Interviewer: What chemical problem does this site pose for a binder?

Designer: The target, a DUF2963 domain-containing protein from Candidatus Phytoplasma solani, presents a face made largely of strands. Oily side chains such as its phenylalanines lie among aspartates, so a binder must cover greasy surface while accommodating negative charge. All structures and outcomes here are computer predictions, not measurements.

Interviewer: We begin with a nanobody, numbered sequentially along its chain, as is the target.

The target is: MQKAKEYQTTYYQPDGTTVDYITEFDPSTRKIVKATIFQQDGTTVDSISDFDPSTGEPVKTTTYQDDGTTVDFISDFDPSTGELVKTTFYQSDGTIFDIINF

The starting nanobody is: QVQLVETGGGLVQAGGSLRLSCAASGNIDGILITGWFRQAPGKQRELVAAIGVDGGTSYADSVKGRFTISRDNTKGSVYLQMNSLKPEDTAVYYCAALVRDGGFITSRYWGRGTQVTVSS

Predicted complex (target, then binder):
Amino acid sequence: MQKAKEYQTTYYQPDGTTVDYITEFDPSTRKIVKATIFQQDGTTVDSISDFDPSTGEPVKTTTYQDDGTTVDFISDFDPSTGELVKTTFYQSDGTIFDIINF
Amino acid sequence: QVQLVETGGGLVQAGGSLRLSCAASGNIDGILITGWFRQAPGKQRELVAAIGVDGGTSYADSVKGRFTISRDNTKGSVYLQMNSLKPEDTAVYYCAALVRDGGFITSRYWGRGTQVTVSS
């Protein structure tokens, strides 16, 4: 817990005070492992991205509805290339609505 | 950064058609998915249709067979052709794009929306 707090960076919106996103890093590799992107209010989550801790390449982005808790869609990436592989769209009740494969 | 501008909304009678356009500017090469969402008063914003960078499409069940999403790859514009419109389609329609900024951060950008009103 304390090591994770030491290895994160907060980025701010143009006003300089409202949080835009927070990045978290693996303490041994110093690669990015997570990014949390907030909505305009700086407190409600818009999306969370996960990264491969050994390479720093993107693995998955979960994008939420306006409430910041209900999943809207999930994008999966190839950890070796960083390329988008699949996006799964969800209905409000949490059931899968559709999938786009790339 | 990507800026999105919707046009083509308006008032139409049930059974009619409208075509929405979404013009993108800025770092359009980073766009992975462009989609149309809609929000009726008092309801949550919902996905209507999406088109991926490779041309793959997805549609909400409520619009399948009536709406078609397409992209002009030369201009980067995305369109929503809405046929057989119903009063239930009345909403503000938003264009949104999922964009890879800076090589690894993925962000979603929204347009300001365009009103579609379908009278019975």

How do they meet?

Designer: The binder's CDR1 and CDR2 loops cover a hydrophobic region including target L84, F89 and F102. Its CDR3 reaches target F51, F73 and F77, while binder R108 and framework R45 pair with target aspartates. Each variant is compared with the incumbent, the best design so far.

Interviewer: What does V53Y+D54N do in CDR2?

Designer: It is predicted to be strongly beneficial and becomes the incumbent. Both old residues rest against target F102. The larger Y53 also reaches target L84, while N54 sheds a negative charge and hydrogen-bonds to the backbone of target N101. Wider coverage and less charge beside an oily patch could both help, but their shares can't be separated.

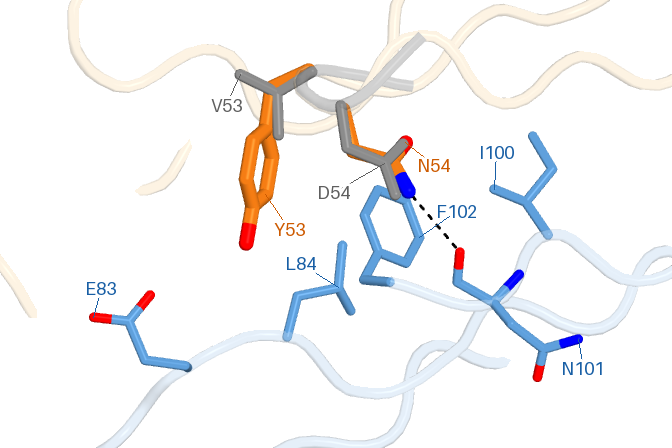
V53Y+D54N is shown near target L84, N101 and F102, with old side chains gray, new ones orange and target residues blue. These views use one predicted model apiece and draw its polar contacts as dashes; a bond that most other predictions lack is treated as absent in the text.

Interviewer: And S58A, in the same loop?

Designer: The prediction is beneficial, so A58 is carried forward. Serine hydrogen-bonds to target D98; alanine gives that up but stays against target F89, D98 and I100. A small nonpolar group may suit this mostly greasy spot better. Elsewhere, binder K64 gains a hydrogen bond to the backbone of target F97, and some CDR3 contacts fall away.

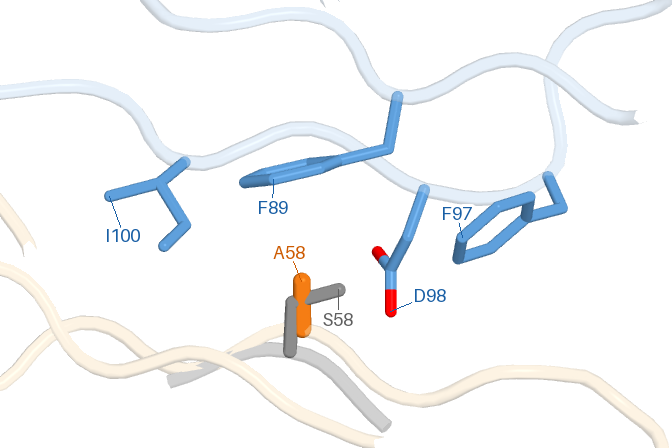
S58A is shown with target F89, F97, D98 and I100.

Interviewer: What about Y53D+R108Y?

Designer: That pair is predicted to be strongly deleterious and is dropped. D53 loses target L84 and puts a charge beside target F102. In CDR3, R108 forms salt bridges with target D46 and D72 and a hydrogen bond to the backbone of target Y64, all of which tyrosine forfeits. Either edit could be costly.

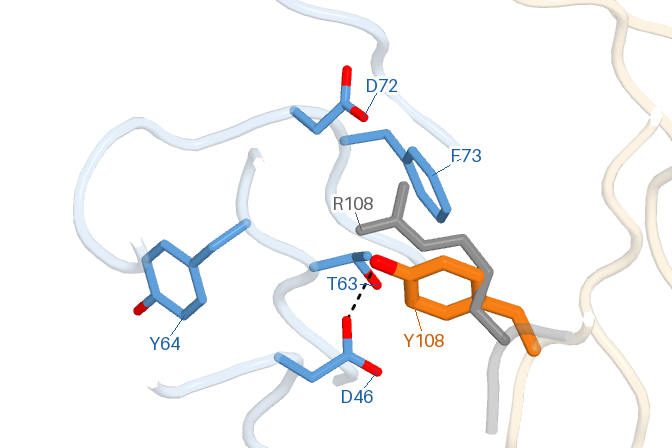
R108Y is shown with target D46, T63, Y64, D72 and F73.

Interviewer: How does L32G+G52N fare?

Designer: It comes out as strongly deleterious, and the model cannot place this binder reliably, so there are no new contacts to read. In the incumbent, CDR1's L32 lies against target F77 and L84, while CDR2's G52 only grazes target I100 and F102. Losing leucine's bulk or crowding the glycine position are both possible explanations.

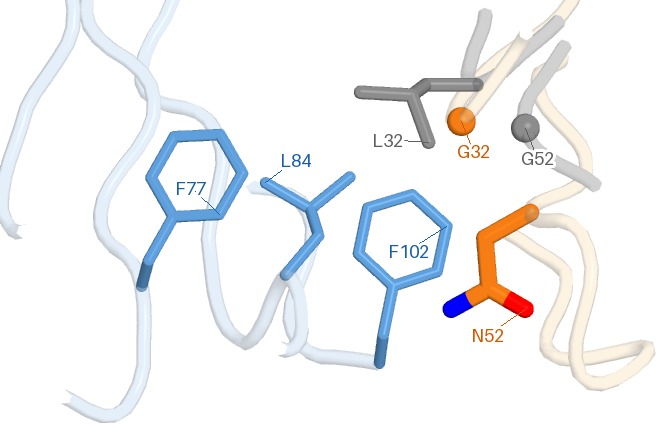
L32G+G52N is shown with target F77, L84 and F102.

Interviewer: Suppose CDR3 takes R100Y.

Designer: The edit is predicted to be deleterious and isn't kept. Binder R100 lies along target F77 and hydrogen-bonds to the backbone of target G82, whereas tyrosine finds no consistent partner. The rigid ring may fit this spot less well than a flexible chain.

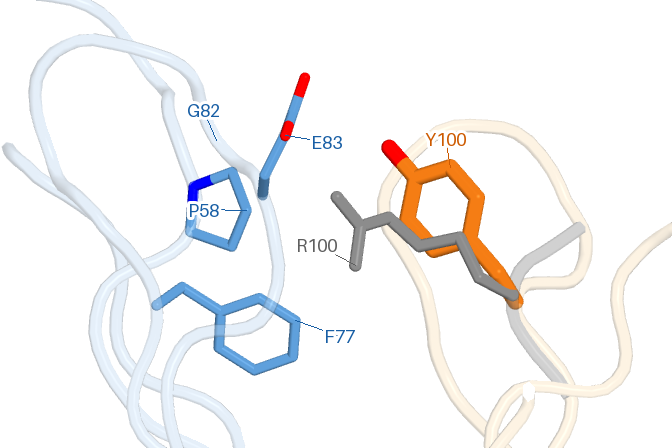
R100Y is shown with target P58, F77, G82 and E83.

Interviewer: Further along CDR3, what comes of T106I+S107F?

Designer: A beneficial prediction makes this the new incumbent. The small polar originals only skim the surface. Now I106 settles against target T61 and F77, and F107 against target Y21 and I37, although binder R100 loses target F77. Burying more nonpolar surface probably explains the gain, which belongs to the pair.

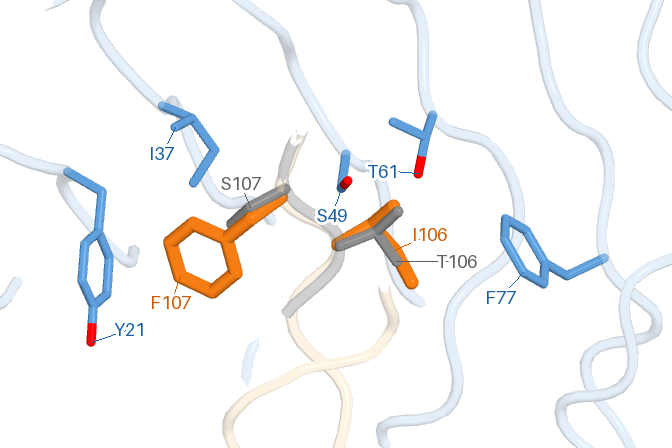
T106I+S107F is shown with target Y21, I37, S49, T61 and F77.

Interviewer: Back in CDR2, what about G56K?

Designer: It is predicted to be neutral, so glycine stays. G56 just brushes target I100, while lysine hydrogen-bonds to the backbone of target N101. Such a bond may do little more than replace one with water.

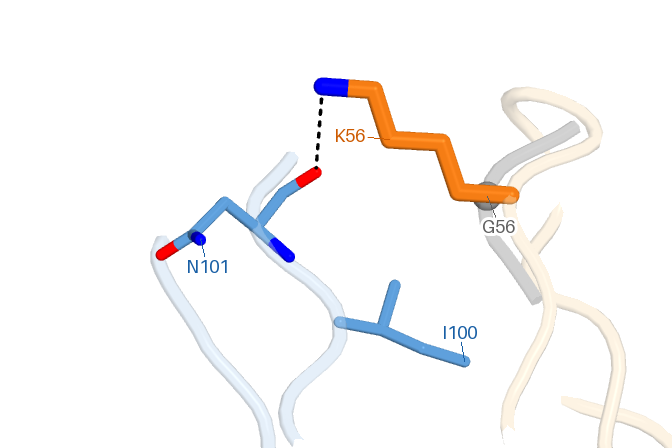
G56K is shown with target I100 and N101.

Interviewer: And combined with a CDR1 edit, as I33L+G56K?

Designer: Neutral again in the prediction, and the incumbent holds. K56 makes the same backbone bond. Binder I33 touches target L84, T87 and F102, whereas leucine turns toward target F73 and F89, apparently trading one set of mostly hydrophobic neighbours for another.

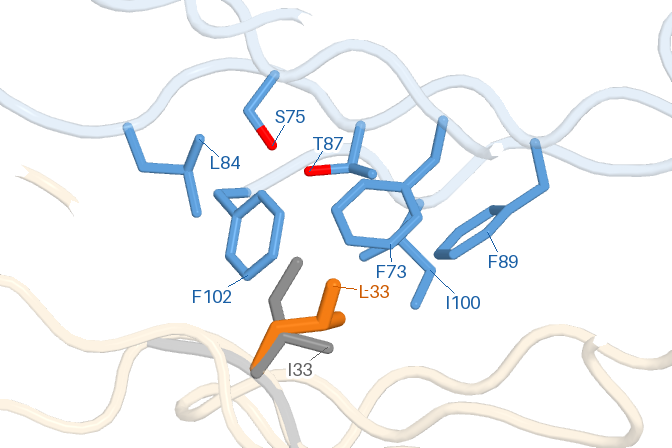
I33L is shown with target F73, L84, T87, F89 and F102.

Interviewer: What does I33L do alone?

Designer: It too is predicted to be neutral and isn't adopted. Leucine again favors target F73 and F89 over isoleucine's partners. This suggests the position accepts either shape, and that the preceding pair isn't hiding large opposing effects.

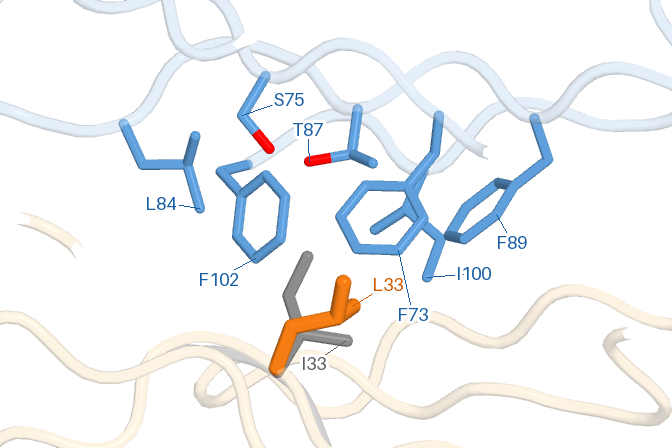
I33L is shown among target F73, S75, L84, T87, F89, I100 and F102.

Interviewer: How about I106V in CDR3?

Designer: The predicted effect is neutral, leaving I106 in place. Valine, a carbon shorter, loosens the contact with target T61 and F77, and binder I33 loses target L84. However, binder I105 picks up target I32 and A35, so the loop may compensate by resettling.

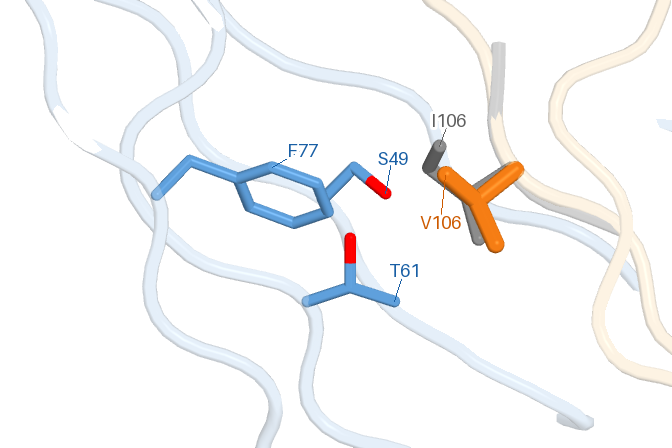
I106V is shown with target S49, T61 and F77.

Interviewer: What happens with L32I+F107Y?

Designer: This variant is predicted to be deleterious and is set aside. Binder residue 32 moves from target F77 to L84, which binder I33 and Y53 both lose. Y107 keeps target Y21 and I37 and adds a hydrogen bond to target D20, while binder I106 loses target T61. Disturbed packing may outweigh the new bond, though neither edit is isolated.

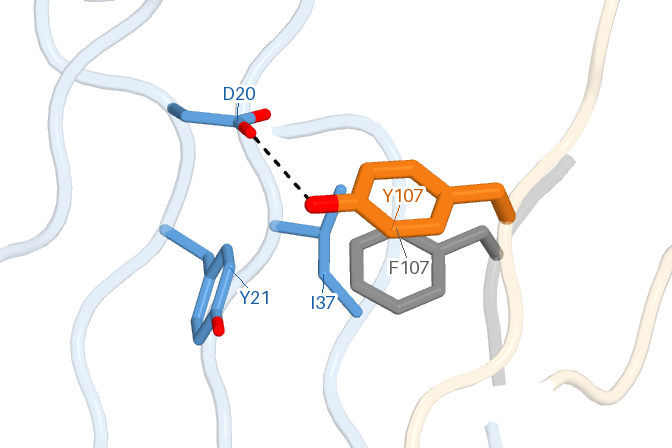
F107Y is shown with target D20, Y21 and I37.

Interviewer: And N54L in CDR2?

Designer: The model calls it neutral, so asparagine remains. Leucine keeps the contact with target F102 but cannot make the side-chain hydrogen bond to the backbone of target N101. Binder Y53 also loses target L84, while binder I105 gains target I32. That bond appears dispensable, at least with a hydrophobic replacement.

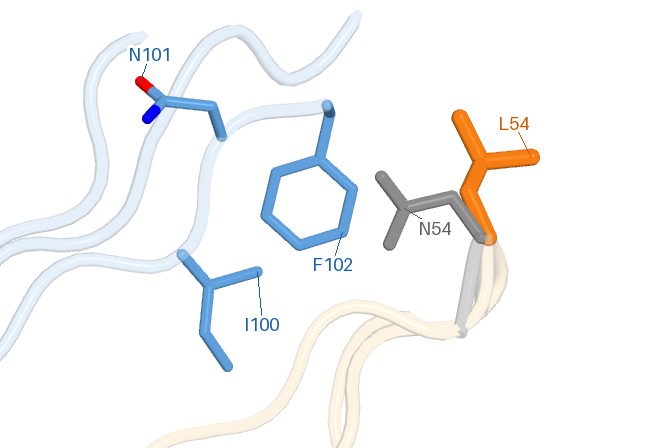
N54L is shown with target I100, N101 and F102.

Interviewer: What about N54M+R100N?

Designer: Together they are predicted to be strongly deleterious and are discarded. M54 keeps target F102 without the bond to target N101, and binder N100 fails to reach target G82. The whole binder repositions: its L32 leaves target F77, its I33 leaves target L84, and its F104 gains target Y21, A35 and I37. Since leucine is tolerated at 54, R100N is the likelier cause, but that is an inference.

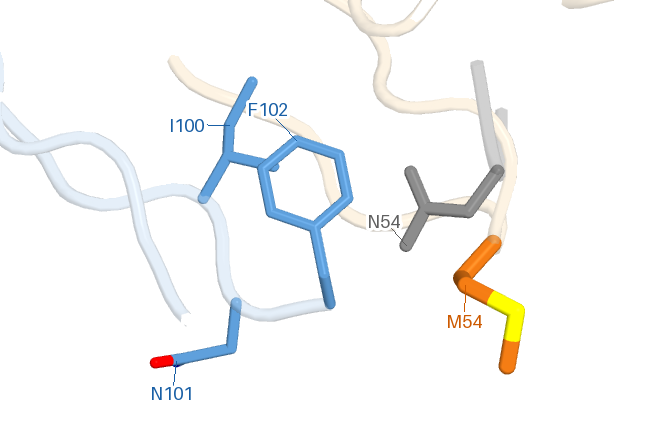
N54M is shown with target I100, N101 and F102.

Interviewer: How does CDR2 take T57Y+A58E?

Designer: The prediction is strongly deleterious, and the incumbent stands. Like the threonine before it, Y57 makes only glancing contact. E58 loses target F89 and brings a negative charge close to target D98, and binder Y59 loses its backbone hydrogen bond to that aspartate. Repulsion is a plausible cause, though the tyrosine may contribute.

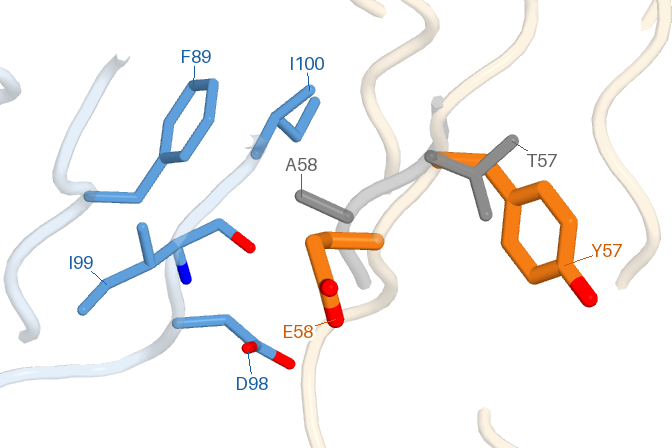
T57Y+A58E is shown with target F89, D98, I99 and I100.

Interviewer: What of I33L+F107Y?

Designer: This combination is predicted to be neutral and isn't taken up. Binder L33 keeps target T87 and exchanges target L84 and F102 for F89. Y107 hydrogen-bonds to target D20 and retains target I37, but loses target Y21. Tyrosine's apparent tolerance here points toward L32I as the trouble in L32I+F107Y.

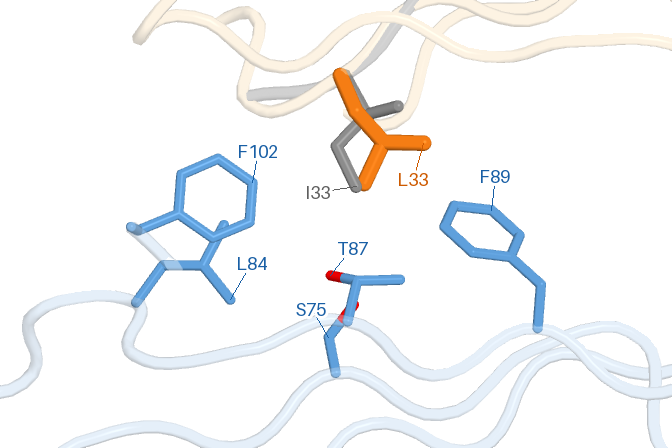
I33L is shown with target S75, L84, T87, F89 and F102.

Interviewer: And G56V+R108H?

Designer: It is predicted to be strongly deleterious, so neither edit stays. V56 hardly meets target N101, and binder N54 loses its bond there. H108 sits against target T63 and F73, but histidine is shorter than arginine and mostly uncharged, and the salt bridges to target D46 and D72 disappear. That loss probably matters, although valine may also strain CDR2.

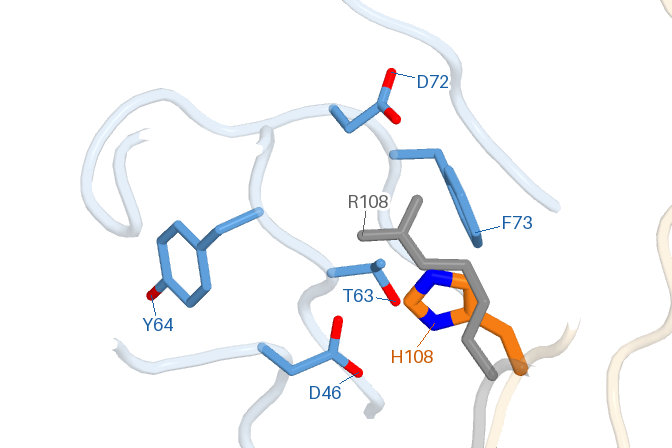
R108H is shown with target D46, T63, Y64, D72 and F73.

Interviewer: What does F107W+R108I give?

Designer: A strongly deleterious prediction, and no change of incumbent. W107 covers target Y21 and I37, as phenylalanine does. I108 touches target T63 and F73 but offers nothing to the aspartates or the backbone of target Y64. Every variant replacing R108 fares much worse, which implicates the arginine's polar contacts, though each carries another edit.

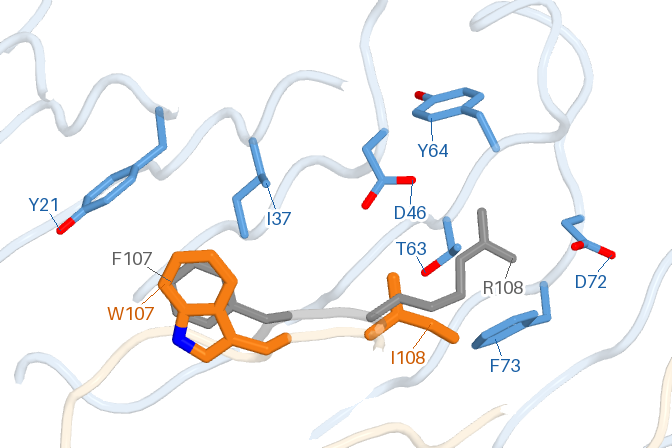
F107W+R108I is shown with target Y21, I37, D46, Y64 and D72.

Interviewer: How about L32A+I51G?

Designer: The pair is predicted to be strongly deleterious and is left behind. Alanine lacks leucine's reach to target F77, and binder I33 and Y53 slip off target L84. Binder residue 51, in CDR2, scarcely meets target I100 in either form, so any cost there may come from weakening the nanobody's own packing.

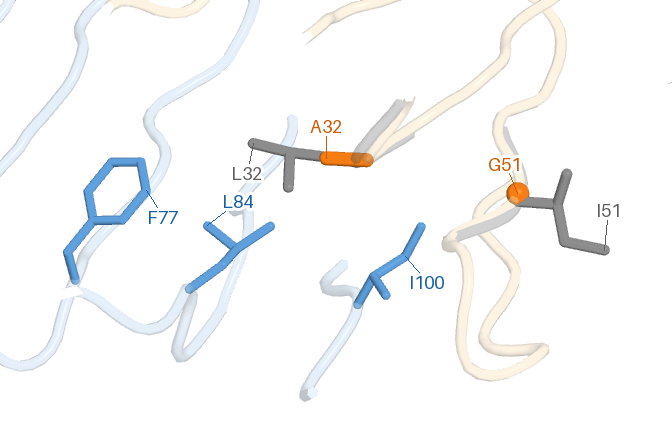
L32A+I51G is shown with target F77, L84 and I100.

Interviewer: And T57D+R100I?

Designer: It is predicted to be neutral, so the incumbent is retained. D57, like threonine, stays at the fringe of target D98, I99 and I100. Isoleucine at binder position 100 loses the bond to target G82 and finds no lasting contact. That bond therefore seems inessential, and the contacts don't explain why this variant fares better than those with tyrosine or asparagine there.

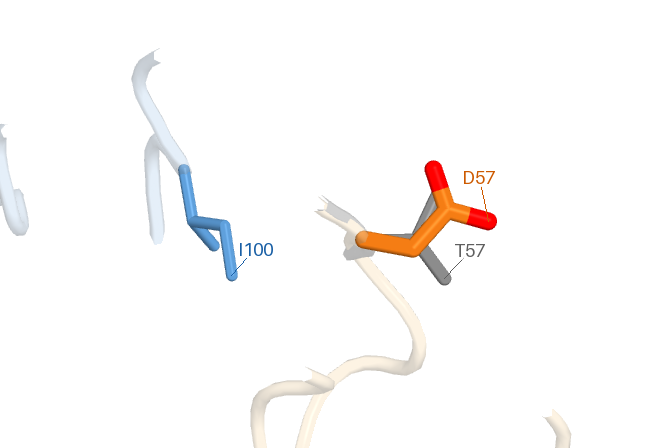
T57D is shown with target I100.

Interviewer: Which design is best overall?

Designer: The one carrying V53Y+D54N+S58A+T106I+S107F. Its predicted binding is far better than the start's, and its interface is modelled with confidence.

Its sequence is: QVQLVETGGGLVQAGGSLRLSCAASGNIDGILITGWFRQAPGKQRELVAAIGYNGGTAYADSVKGRFTISRDNTKGSVYLQMNSLKPEDTAVYYCAALVRDGGFIIFRYWGRGTQVTVSS

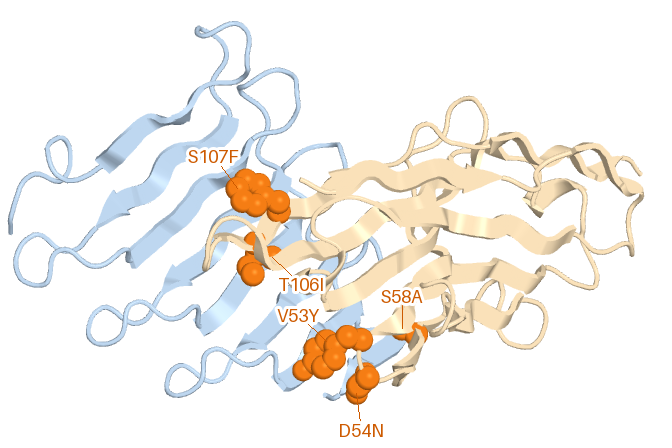
The whole final complex is shown with the target pale blue, the binder pale orange and the side chains that differ from the start as orange spheres.

Interviewer: So what does this target want from a binder?

Designer: The predictions favor broad hydrophobic coverage, with positive charge placed at the aspartates. In CDR1, that means leucine at 32 against target F77, and isoleucine or leucine at 33. In CDR2, they favor tyrosine at 53 over target L84 and F102, an uncharged asparagine or leucine at 54, and a small alanine at 58 beside target F89 and I100. In CDR3, they favor isoleucine or valine at 106, an aromatic ring at 107 near target Y21 and I37, and arginine at 108 for target D46 and D72.

Supporting contacts, which no edit probes, come from binder R45 with target D66, binder L47 and A50 with target F89, binder L98 with target F73, and binder F104 with target F51.

The predictions argue against replacing R108, shrinking L32, or putting an acid at 53 or 58, though those lessons come from paired edits. At binder position 100, arginine is the safer choice and tyrosine is disfavored. Extra hydrogen bonds from binder 56 or 107 bring no predicted gain, so well-fitted nonpolar surface and matched charges are the better priorities.